Our target is a DUF951 domain-containing protein from Eubacteriales, or possibly one domain of it: MAEIPLLRAGDTLVLRKKHPCGGDRFALLRVGAEVRLRCITCGHDMVMDRLKLEKAIKQHISGGSAGQKGTEKP

We start from this antibody Fv, with each chain numbered sequentially: VH: EVQLVESGGGVVQPGGSLRLSCAASGFTLSKYQMSWIRQAPGKGLEWVSGIVANTGNTYYRDSVKGRFTISRDNSRKTLYLQMNSLRAEDTAVYYCARFYFDELTGRYESYWGQGTTVTVSS VL: DIVMTQTPLSLPVTPGEPASISCRSNQDLSYLDGSNYLEWYLQKPGQSPRLLIYKASNRASGVPDRFSGSGAGTDFTLRISRVEAEDVGVYYCMQTAEYPYTFGQGTKVDIK

Predicted starting complex, target first:
Amino acid sequence: MAEIPLLRAGDTLVLRKKHPCGGDRFALLRVGAEVRLRCITCGHDMVMDRLKLEKAIKQHISGGSAGQKGTEKP
Amino acid sequence: EVQLVESGGGVVQPGGSLRLSCAASGFTLSKYQMSWIRQAPGKGLEWVSGIVANTGNTYYRDSVKGRFTISRDNSRKTLYLQMNSLRAEDTAVYYCARFYFDELTGRYESYWGQGTTVTVSS
Amino acid sequence: DIVMTQTPLSLPVTPGEPASISCRSNQDLSYLDGSNYLEWYLQKPGQSPRLLIYKASNRASGVPDRFSGSGAGTDFTLRISRVEAEDVGVYYCMQTAEYPYTFGQGTKVDIK
């Protein structure tokens, strides 16, 4: 059984349920009892319960290689 | 102030083409989800196509896929709808709309133009 | 596609009295963030549509407080607590939970 990685700011998540904009990739912005995510496709943020998020993850992609975080503004 | 002004409507034969334009002012076009919505004479509203903020991914209702192309030119502040292979059922007033979610305030707004009329008749 | 069904399709009203419009979807309009992606619009005669309510229950900027939205999941209601003559027009619900976005058939509100 593969080890389940910890959720860290800067990670990218693929969720089982597509965002209303049609995208399914999210940047993990903040981790706590609630988590803040940003849809990479449309740029909108959402906040959800951490446990609910953990059940919704289809794929977890670590963001640990280059540059972390930062909110980009247009 | 936010303004959307559609143009490019007209009368065309079935199989013809038109390009609709939506001149946008008062905002940065790429920051907002934009849509084309149409209304056939005496009928309700029908969403046609959309382009999402930032990435610019495009979406279409099934009946127009392959015939219509939504695009935007951020430097000209203009949204486009290229309509090819037009059919009588495409006859409608076409509205340009901006859907806005302000992350700071958590509020949505939507702005609509006055519409441009497309008539497809043989 | 998500099908939106409005009832009634025609709603004659007396000014000063309340009015309600129902909107039902064939699929759950909620997302993981807990929001219901359902909007209400008013199209007054000869005008473009105007947003009234977003995310099922939030009034848009400049919308009078006599308008309210409620509901969750598949069943939603727009309520006008005291109808005014200026409220005449066609009301649409619209889902933005998934593409293609879809509207209800419209409810024509008119003075008796």
């Amino acid at each position: 059984m593969a080890e389940i990685p910890l959720l860290r700011a800067g990670d990218t998540l693929v969720l089982r349920k597509k965002h209303p904009c049609g995208g399914d990739r999210f940047a993990l912005l903040r981790v706590g009892a609630e988590v803040r995510l940003r849809c990479i496709t449309c740029g909108h943020d959402m906040v959800m319960d951490r446990l609910k998020l953990e059940k919704a993850i289809k794929q977890h992609i670590s963001g640990g290689s280059a540059g972390q975080k930062g909110t980009e503004k247009p | 102030e936010v303004q959307l002004v559609e143009s490019g409507g007209g009368v065309v034969q079935p199989g013809g083409s038109l390009r609709l334009s939506c001149a946008a002012s008062g905002f940065t076009l790429s920051k907002y989800q934009m849509s084309w919505i149409r209304q056939a004479p005496g009928k309700g509203l029908e969403w046609v196509s959309g382009i999402v903020a930032n990435t610019g991914n495009t979406y279409y209702r099934d009946s127009v896929k392959g015939r219509f192309t939504i695009s935007r030119d951020n430097s000209r502040k203009t949204l486009y709808l290229q309509m090819n292979s037009l059919r009588a059922e495409d006859t409608a007033v076409y509205y340009c709309a901006r859907f806005y979610f302000d992350e700071l305030t958590g509020r949505y707004e939507s702005y609509w133009g006055q519409g441009t009329t497309v008539t497809v008749s043989s | 596609d998500i099908v939106m069904t409005q009832t009634p399709l025609s709603l004659p009203v007396t000014p000063g009295e309340p009015a309600s419009i129902s909107c039902r979807s064939n699929q759950d309009l909620s997302y993981l963030d807990g929001s219901n992606y359902l909007e209400w619009y008013l199209q007054k005669p000869g005008q473009s549509p105007r947003l009234l309510i977003y995310k099922a229950s939030n009034r848009a900027s400049g919308v009078p407080d006599r308008f309210s939205g409620s509901g969750a999941g598949t069943d939603f209601t727009l309520r006008i607590s005291r109808v005014e003559a200026e409220d005449v027009g066609v009301y649409y619900c619209m889902q933005t939970a998934e593409y293609p976005y879809t509207f209800g058939q419209g409810t024509k509100v008119d003075i008796k």

Nothing here is measured: the structures are computed, and every effect on binding reflects how a prediction model judges the interface.

The first candidate combines heavy A53H/F101N with light Y31E/L32S, and predicted affinity falls sharply. In the starting design, our template, light Tyr31 hydrogen-bonds to the backbone of the target's Lys17 and His19 and nestles against Pro20 and Met46. Light Leu32 rests on target Met48, and heavy Phe101 on target His44. All these side chains turn polar or charged at once, and the model cannot place the antibody reliably.

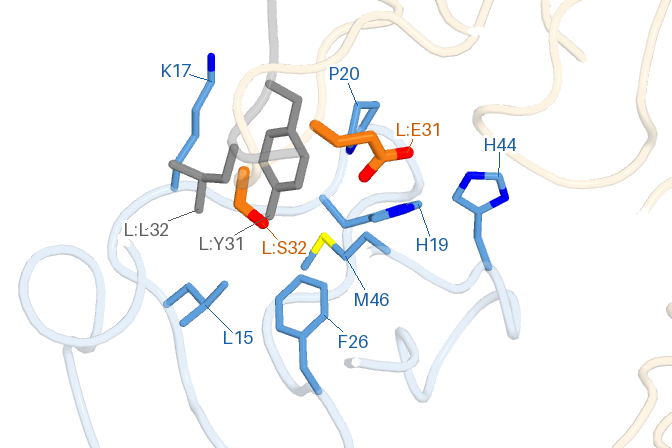
Light Y31E/L32S near target Lys17, His19, Pro20 and Met46, with old side chains gray, new ones orange and target residues blue. Here and below, any dashes link polar atoms that lie close in one sampled model; the text counts only contacts that most of the models share.

Next comes light Y31D/Y99I. Predicted affinity again falls a long way, with no dependable pose. Aspartate might seem a good partner for the target's Lys17 and Lys18, but it lacks tyrosine's reach and broad surface. Light Tyr99, which lies against target Cys21, is replaced too, so the blame is unresolved.

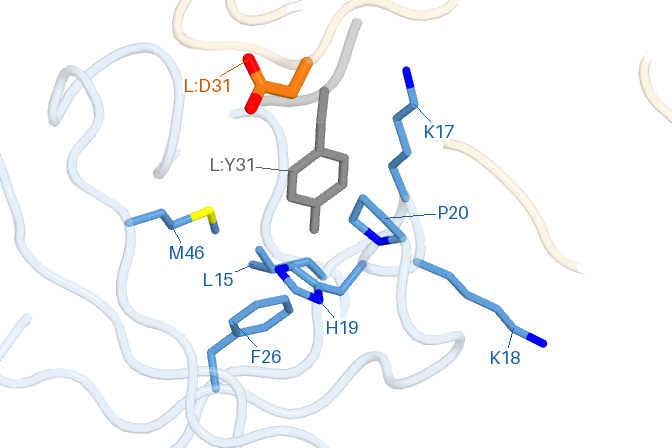
Light Y31D, laid onto the template's pose, near target Lys17, Lys18, His19 and Pro20.

With heavy V52G/Y59H and light Y31W/Y101F, we see a large fall in predicted affinity. Glycine removes the side chain that meets target Thr41, while tryptophan keeps light position 31 aromatic but adds bulk and drops the hydroxyl. No trustworthy pose emerges to tell us which matters.

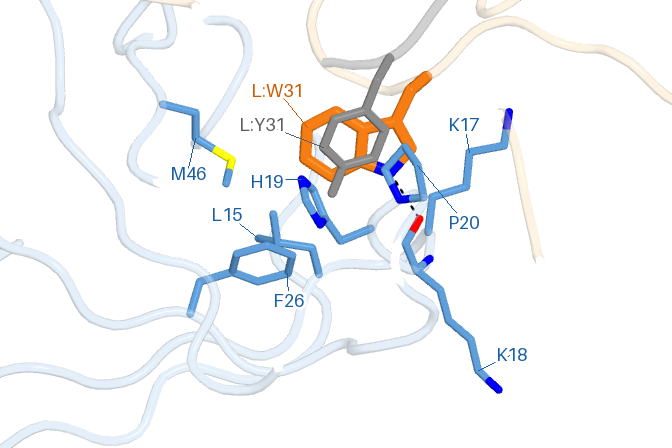
Light Y31W among target Lys17, His19, Pro20 and Met46.

Now take heavy E103R alone. Predicted affinity rises. The glutamate lies against the target's His44 and Asp45 and hydrogen-bonds to the Asp45 backbone, but that puts negative charges side by side. Arginine only grazes target Cys42 and Gly43, so relief from repulsion is the likely benefit. Light Tyr99 also gains a hydrogen bond to the backbone of target Cys21. This becomes the template.

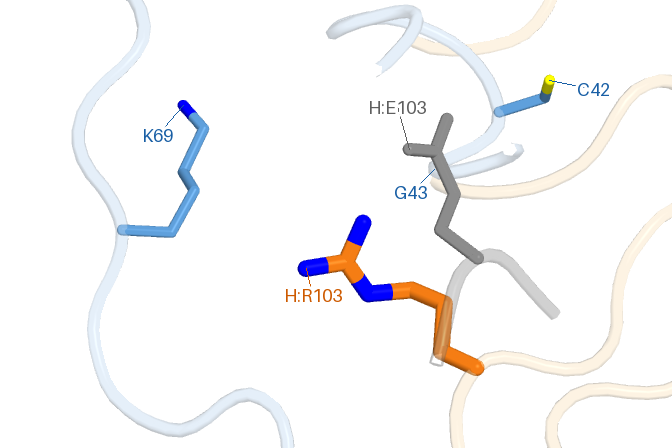
Heavy E103R near target Cys42, Gly43 and Lys69, with the old binder laid onto the new pose.

Light Y37M makes predicted affinity fall steeply. Methionine contacts target Pro20, as the tyrosine does, yet the antibody binds in a different pose. Aromatic rings stack well on proline, and perhaps a flexible chain cannot hold the same orientation.

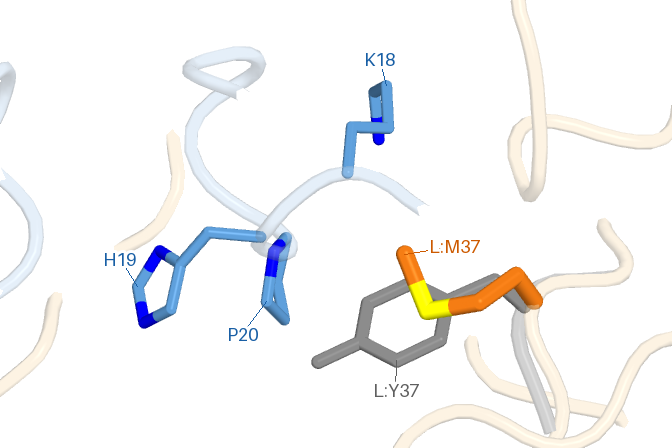
Light Y37M beside target Lys18, His19 and Pro20, with the old binder laid onto the new pose.

Heavy F101Y adds just a hydroxyl, and predicted affinity falls. Phenylalanine covers the target's Gly43 and His44, whereas tyrosine keeps only His44. The polar tip may seat the ring less well in this template.

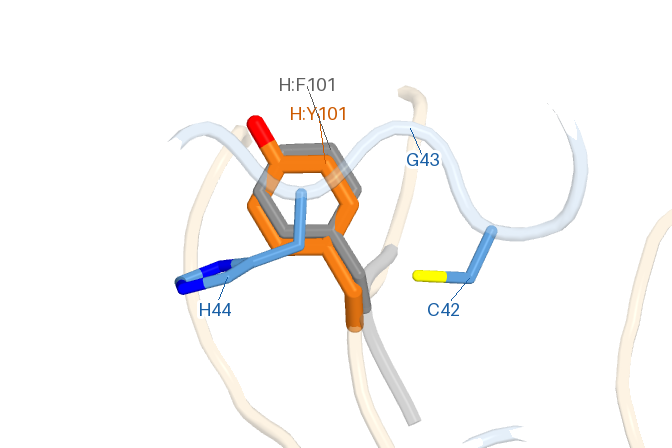
Heavy F101Y beside target Cys42, Gly43 and His44.

For heavy Y100R/F101V with light T96N/Y99M, predicted affinity holds about steady. Heavy Val101 barely reaches target His44, and light Met99 gives up the hydrogen bond to target Cys21. In exchange, heavy Arg100 leans on Cys21, while heavy Gln33 and Tyr59 bond to the target backbone at Cys21 and Gly22. Gains and losses seem to cancel, and we keep the template.

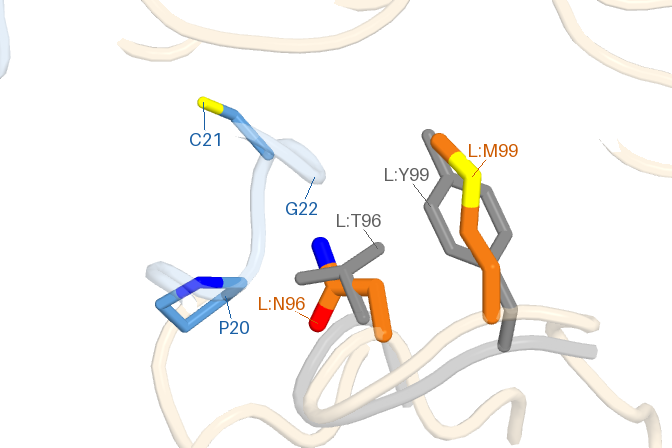
Light T96N/Y99M beside target Pro20, Cys21 and Gly22.

Light A97F leaves predicted affinity essentially unchanged. Alanine just brushes target Pro20, and phenylalanine reaches target Lys17. There is room for a ring, then, but this added contact earns it no place in the template.

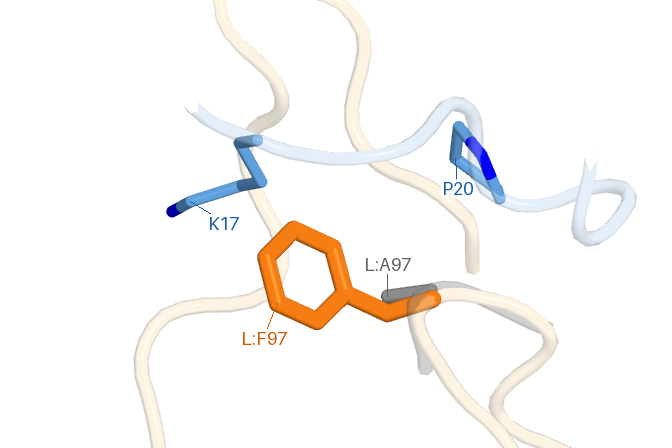
Light A97F near target Lys17 and Pro20.

Our next candidate carries heavy F101Y/G106R and light S30V/A97H, and predicted affinity rises. Light His97 hydrogen-bonds to target Lys17, which phenylalanine's side chain cannot do, and heavy Tyr100 settles against target His19 and Pro20. Heavy Tyr101 this time retains both Gly43 and His44 on the target. Heavy Arg106 has no consistent contact, and light Val30, like the serine before it, only skims Lys17. We cannot credit any single change, and all of them enter the template.

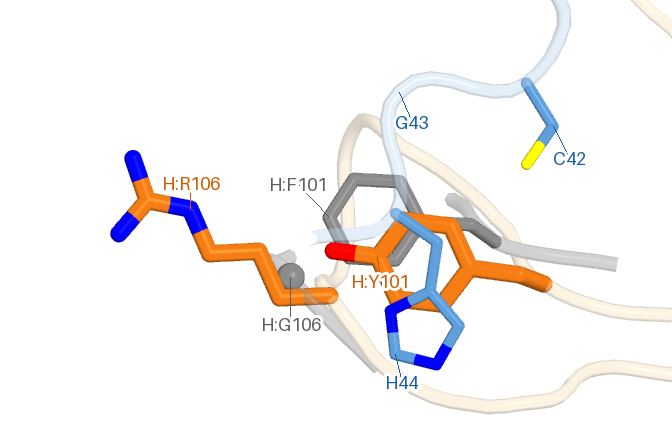
Heavy F101Y/G106R near target Cys42, Gly43 and His44.

Then we pair heavy Y101F with light Y99L. Predicted affinity rises. The restored phenylalanine covers target Gly43 and His44 just as tyrosine does. Light Leu99 loses the tyrosine's hydrogen bond to the backbone of target Cys21, but heavy Gln33 now bonds there. The earlier test of heavy F101Y suggests the reversal helps, though neither change is isolated here. Both carry forward.

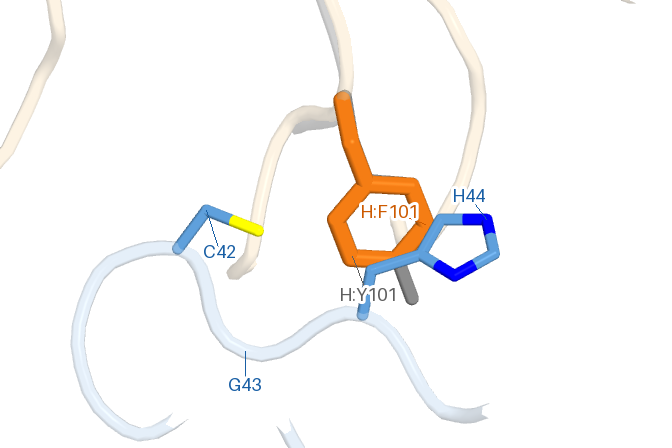
Heavy Y101F against target Cys42, Gly43 and His44.

Light Y31R/L32S brings a large fall in predicted affinity. In the template, light Tyr31 bonds to the target backbone from Lys17 through His19, and light Leu32 sits against the target's Leu15, Met48 and Ala56. Arginine would add positive charge beside lysines, and serine would uncover that hydrophobic patch, but the model finds no reliable pose to check this against.

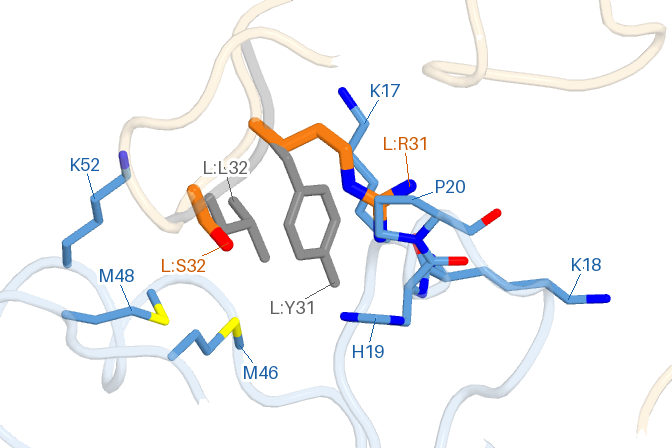
Light Y31R/L32S, laid onto the template's pose, near target Lys17, Pro20, Met46, Met48 and Lys52.

With heavy Y100W and light T96S, predicted affinity hardly moves. Tryptophan keeps the tyrosine's contact with target Pro20 and Cys21 but loses His19, and serine, like threonine, only grazes Pro20. The bigger ring appears tolerated, and the template stands.

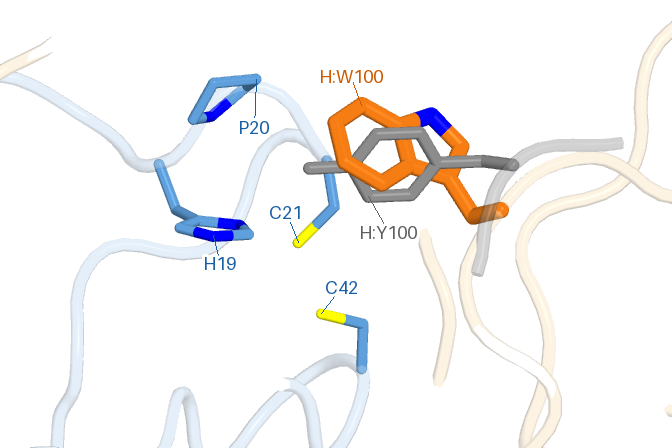
Heavy Y100W near target His19, Pro20, Cys21 and Cys42.

Consider light Y31L/K55P. Predicted affinity falls far below the template's, and the pose becomes uncertain. Leucine's side chain cannot make the tyrosine's hydrogen bonds, and proline removes the lysine that bonds to target His44. Either could be costly.

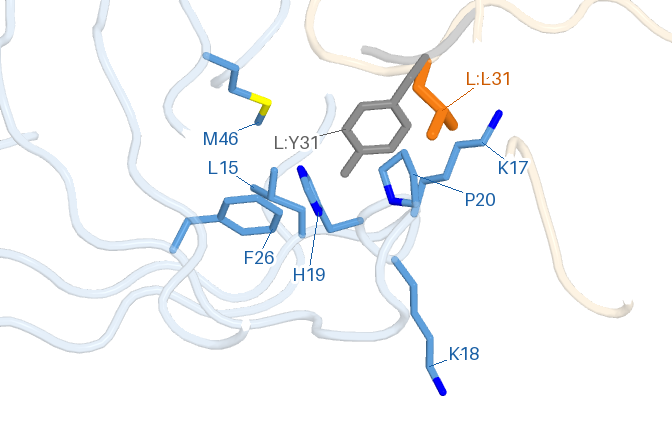
Light Y31L, laid onto the template's pose, near target Leu15, His19, Pro20 and Met46.

Light Y31L by itself also sends predicted affinity falling sharply, again without a credible pose. So this change is enough, even with light Lys55 intact. A hydrophobic side chain alone apparently cannot stand in for tyrosine against the target's Lys17 to Pro20 loop.

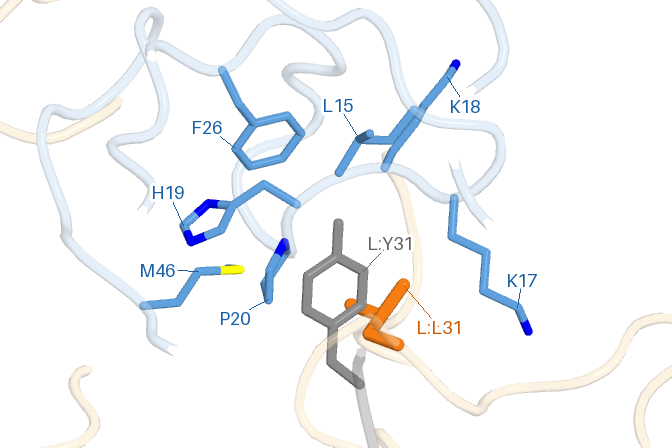
Light Y31L among target Leu15, Lys17, Pro20, Phe26 and Met46.

Under light Y31Q, the fall in predicted affinity is large. Glutamine keeps a backbone hydrogen bond to target Lys18 and touches Pro20, but loses Lys17, His19 and Met46. The antibody shifts, with heavy Thr55 engaging target Thr41 as heavy Gln33 and Tyr59 lose their bonds. Taken with leucine, this suggests the site needs both a ring and a polar tip.

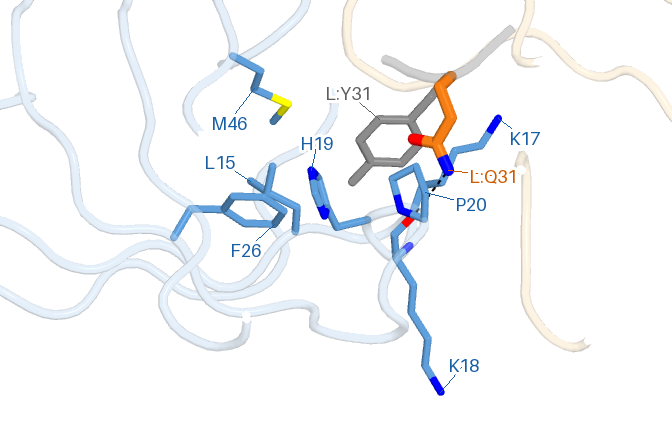
Light Y31Q among target Lys17, Lys18, His19, Pro20 and Met46.

We turn to heavy Y108T with light Y31G, where predicted affinity falls heavily. Heavy Tyr108 both rests on and hydrogen-bonds to target His44, while threonine makes no lasting contact. Glycine leaves only a faint touch on target Lys17. With both rings gone, the antibody slips, and the heavy chain's second loop picks up target Thr41 and Cys42.

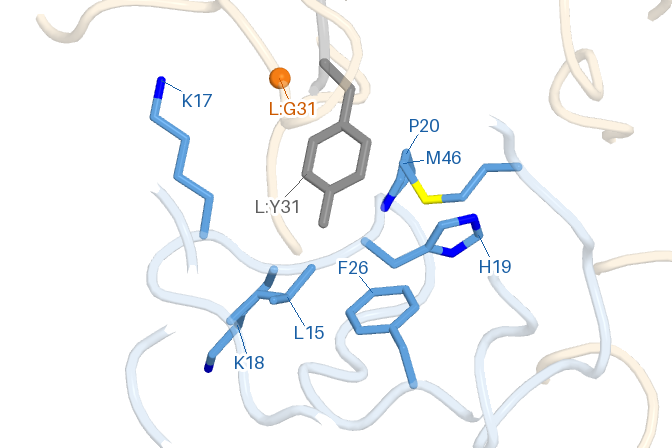
Light Y31G near target Lys17, His19, Pro20 and Met46.

Heavy Y100W with light Y31T gives a steep fall in predicted affinity. Each new residue retains only target Pro20, and light His97 loses its bond to target Lys17. Since the tryptophan is tolerated alongside light T96S, suspicion rests on the threonine, probably too short to span the tyrosine's site.

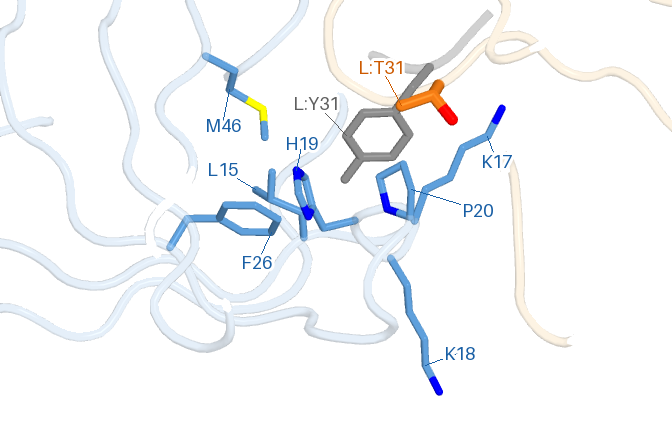
Light Y31T near target Lys17, His19, Pro20 and Met46.

Another candidate joins heavy Y59S to light Y37K/L99F/Y101S. Predicted affinity falls markedly. The serines forfeit hydrogen bonds from heavy Tyr59 to target Lys18 and from light Tyr101 to the backbone of target Pro20, and light Lys37 scarcely meets that proline. Light Phe99 does contact target Cys21, but the pose shifts, and we cannot separate the causes.

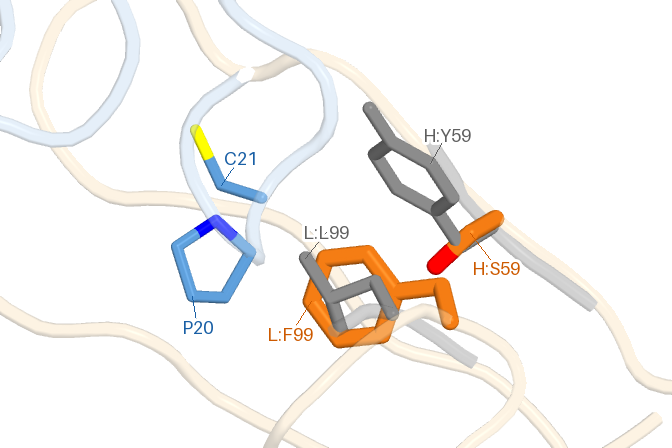
Light L99F and heavy Y59S near target Pro20 and Cys21, with the old binder laid onto the new pose.

The best design overall therefore carries heavy E103R/G106R and light S30V/A97H/Y99L, with a confidently modelled interface and predicted affinity far above the start: VH: EVQLVESGGGVVQPGGSLRLSCAASGFTLSKYQMSWIRQAPGKGLEWVSGIVANTGNTYYRDSVKGRFTISRDNSRKTLYLQMNSLRAEDTAVYYCARFYFDRLTRRYESYWGQGTTVTVSS VL: DIVMTQTPLSLPVTPGEPASISCRSNQDLVYLDGSNYLEWYLQKPGQSPRLLIYKASNRASGVPDRFSGSGAGTDFTLRISRVEAEDVGVYYCMQTHELPYTFGQGTKVDIK

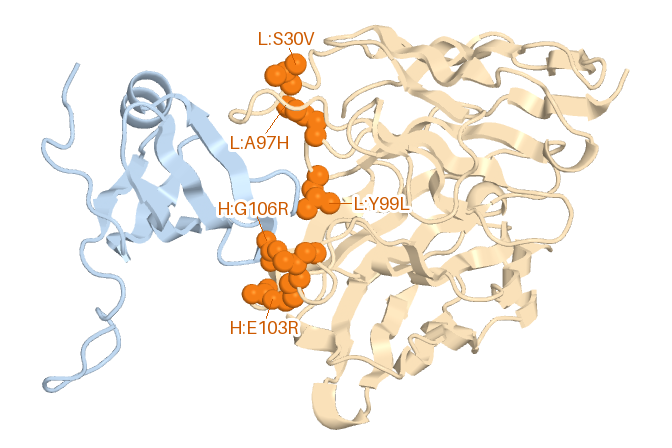
The whole final complex, with the target pale blue, the binder pale orange and side chains that differ from the start as orange spheres.

So what does this target want? Above all, the predictions favor tyrosine at light 31, bonding to the target backbone from Lys17 to His19 while lying against Pro20 and Met46. Every candidate that replaces it fares far worse. Around target Pro20 they favor further rings, especially light Tyr37, with heavy Tyr100 and light Tyr101 also in contact. Light Leu32 covers the target's Leu15, Met48 and Ala56, although it is never tested alone. Polar partners meet the target's lysines, light His97 at Lys17 and heavy Tyr59 at Lys18, and heavy Gln33 bonds to the backbone of target Cys21.

At target His44, the favored design places heavy Phe101 and Tyr108, with light Lys55 adding a hydrogen bond. Near target Asp45, the predictions prefer arginine to glutamate at heavy 103. In the final model, that arginine bonds to the backbone of target Thr41, and heavy Arg106 forms a salt bridge with Asp45, though it also lies close to the like charge of target Arg38.

Light 96, 97 and 99 look like the more forgiving positions. What the predictions advise against is negative charge beside target Asp45, losing the ring at light 37, and giving up the tyrosine at light 31.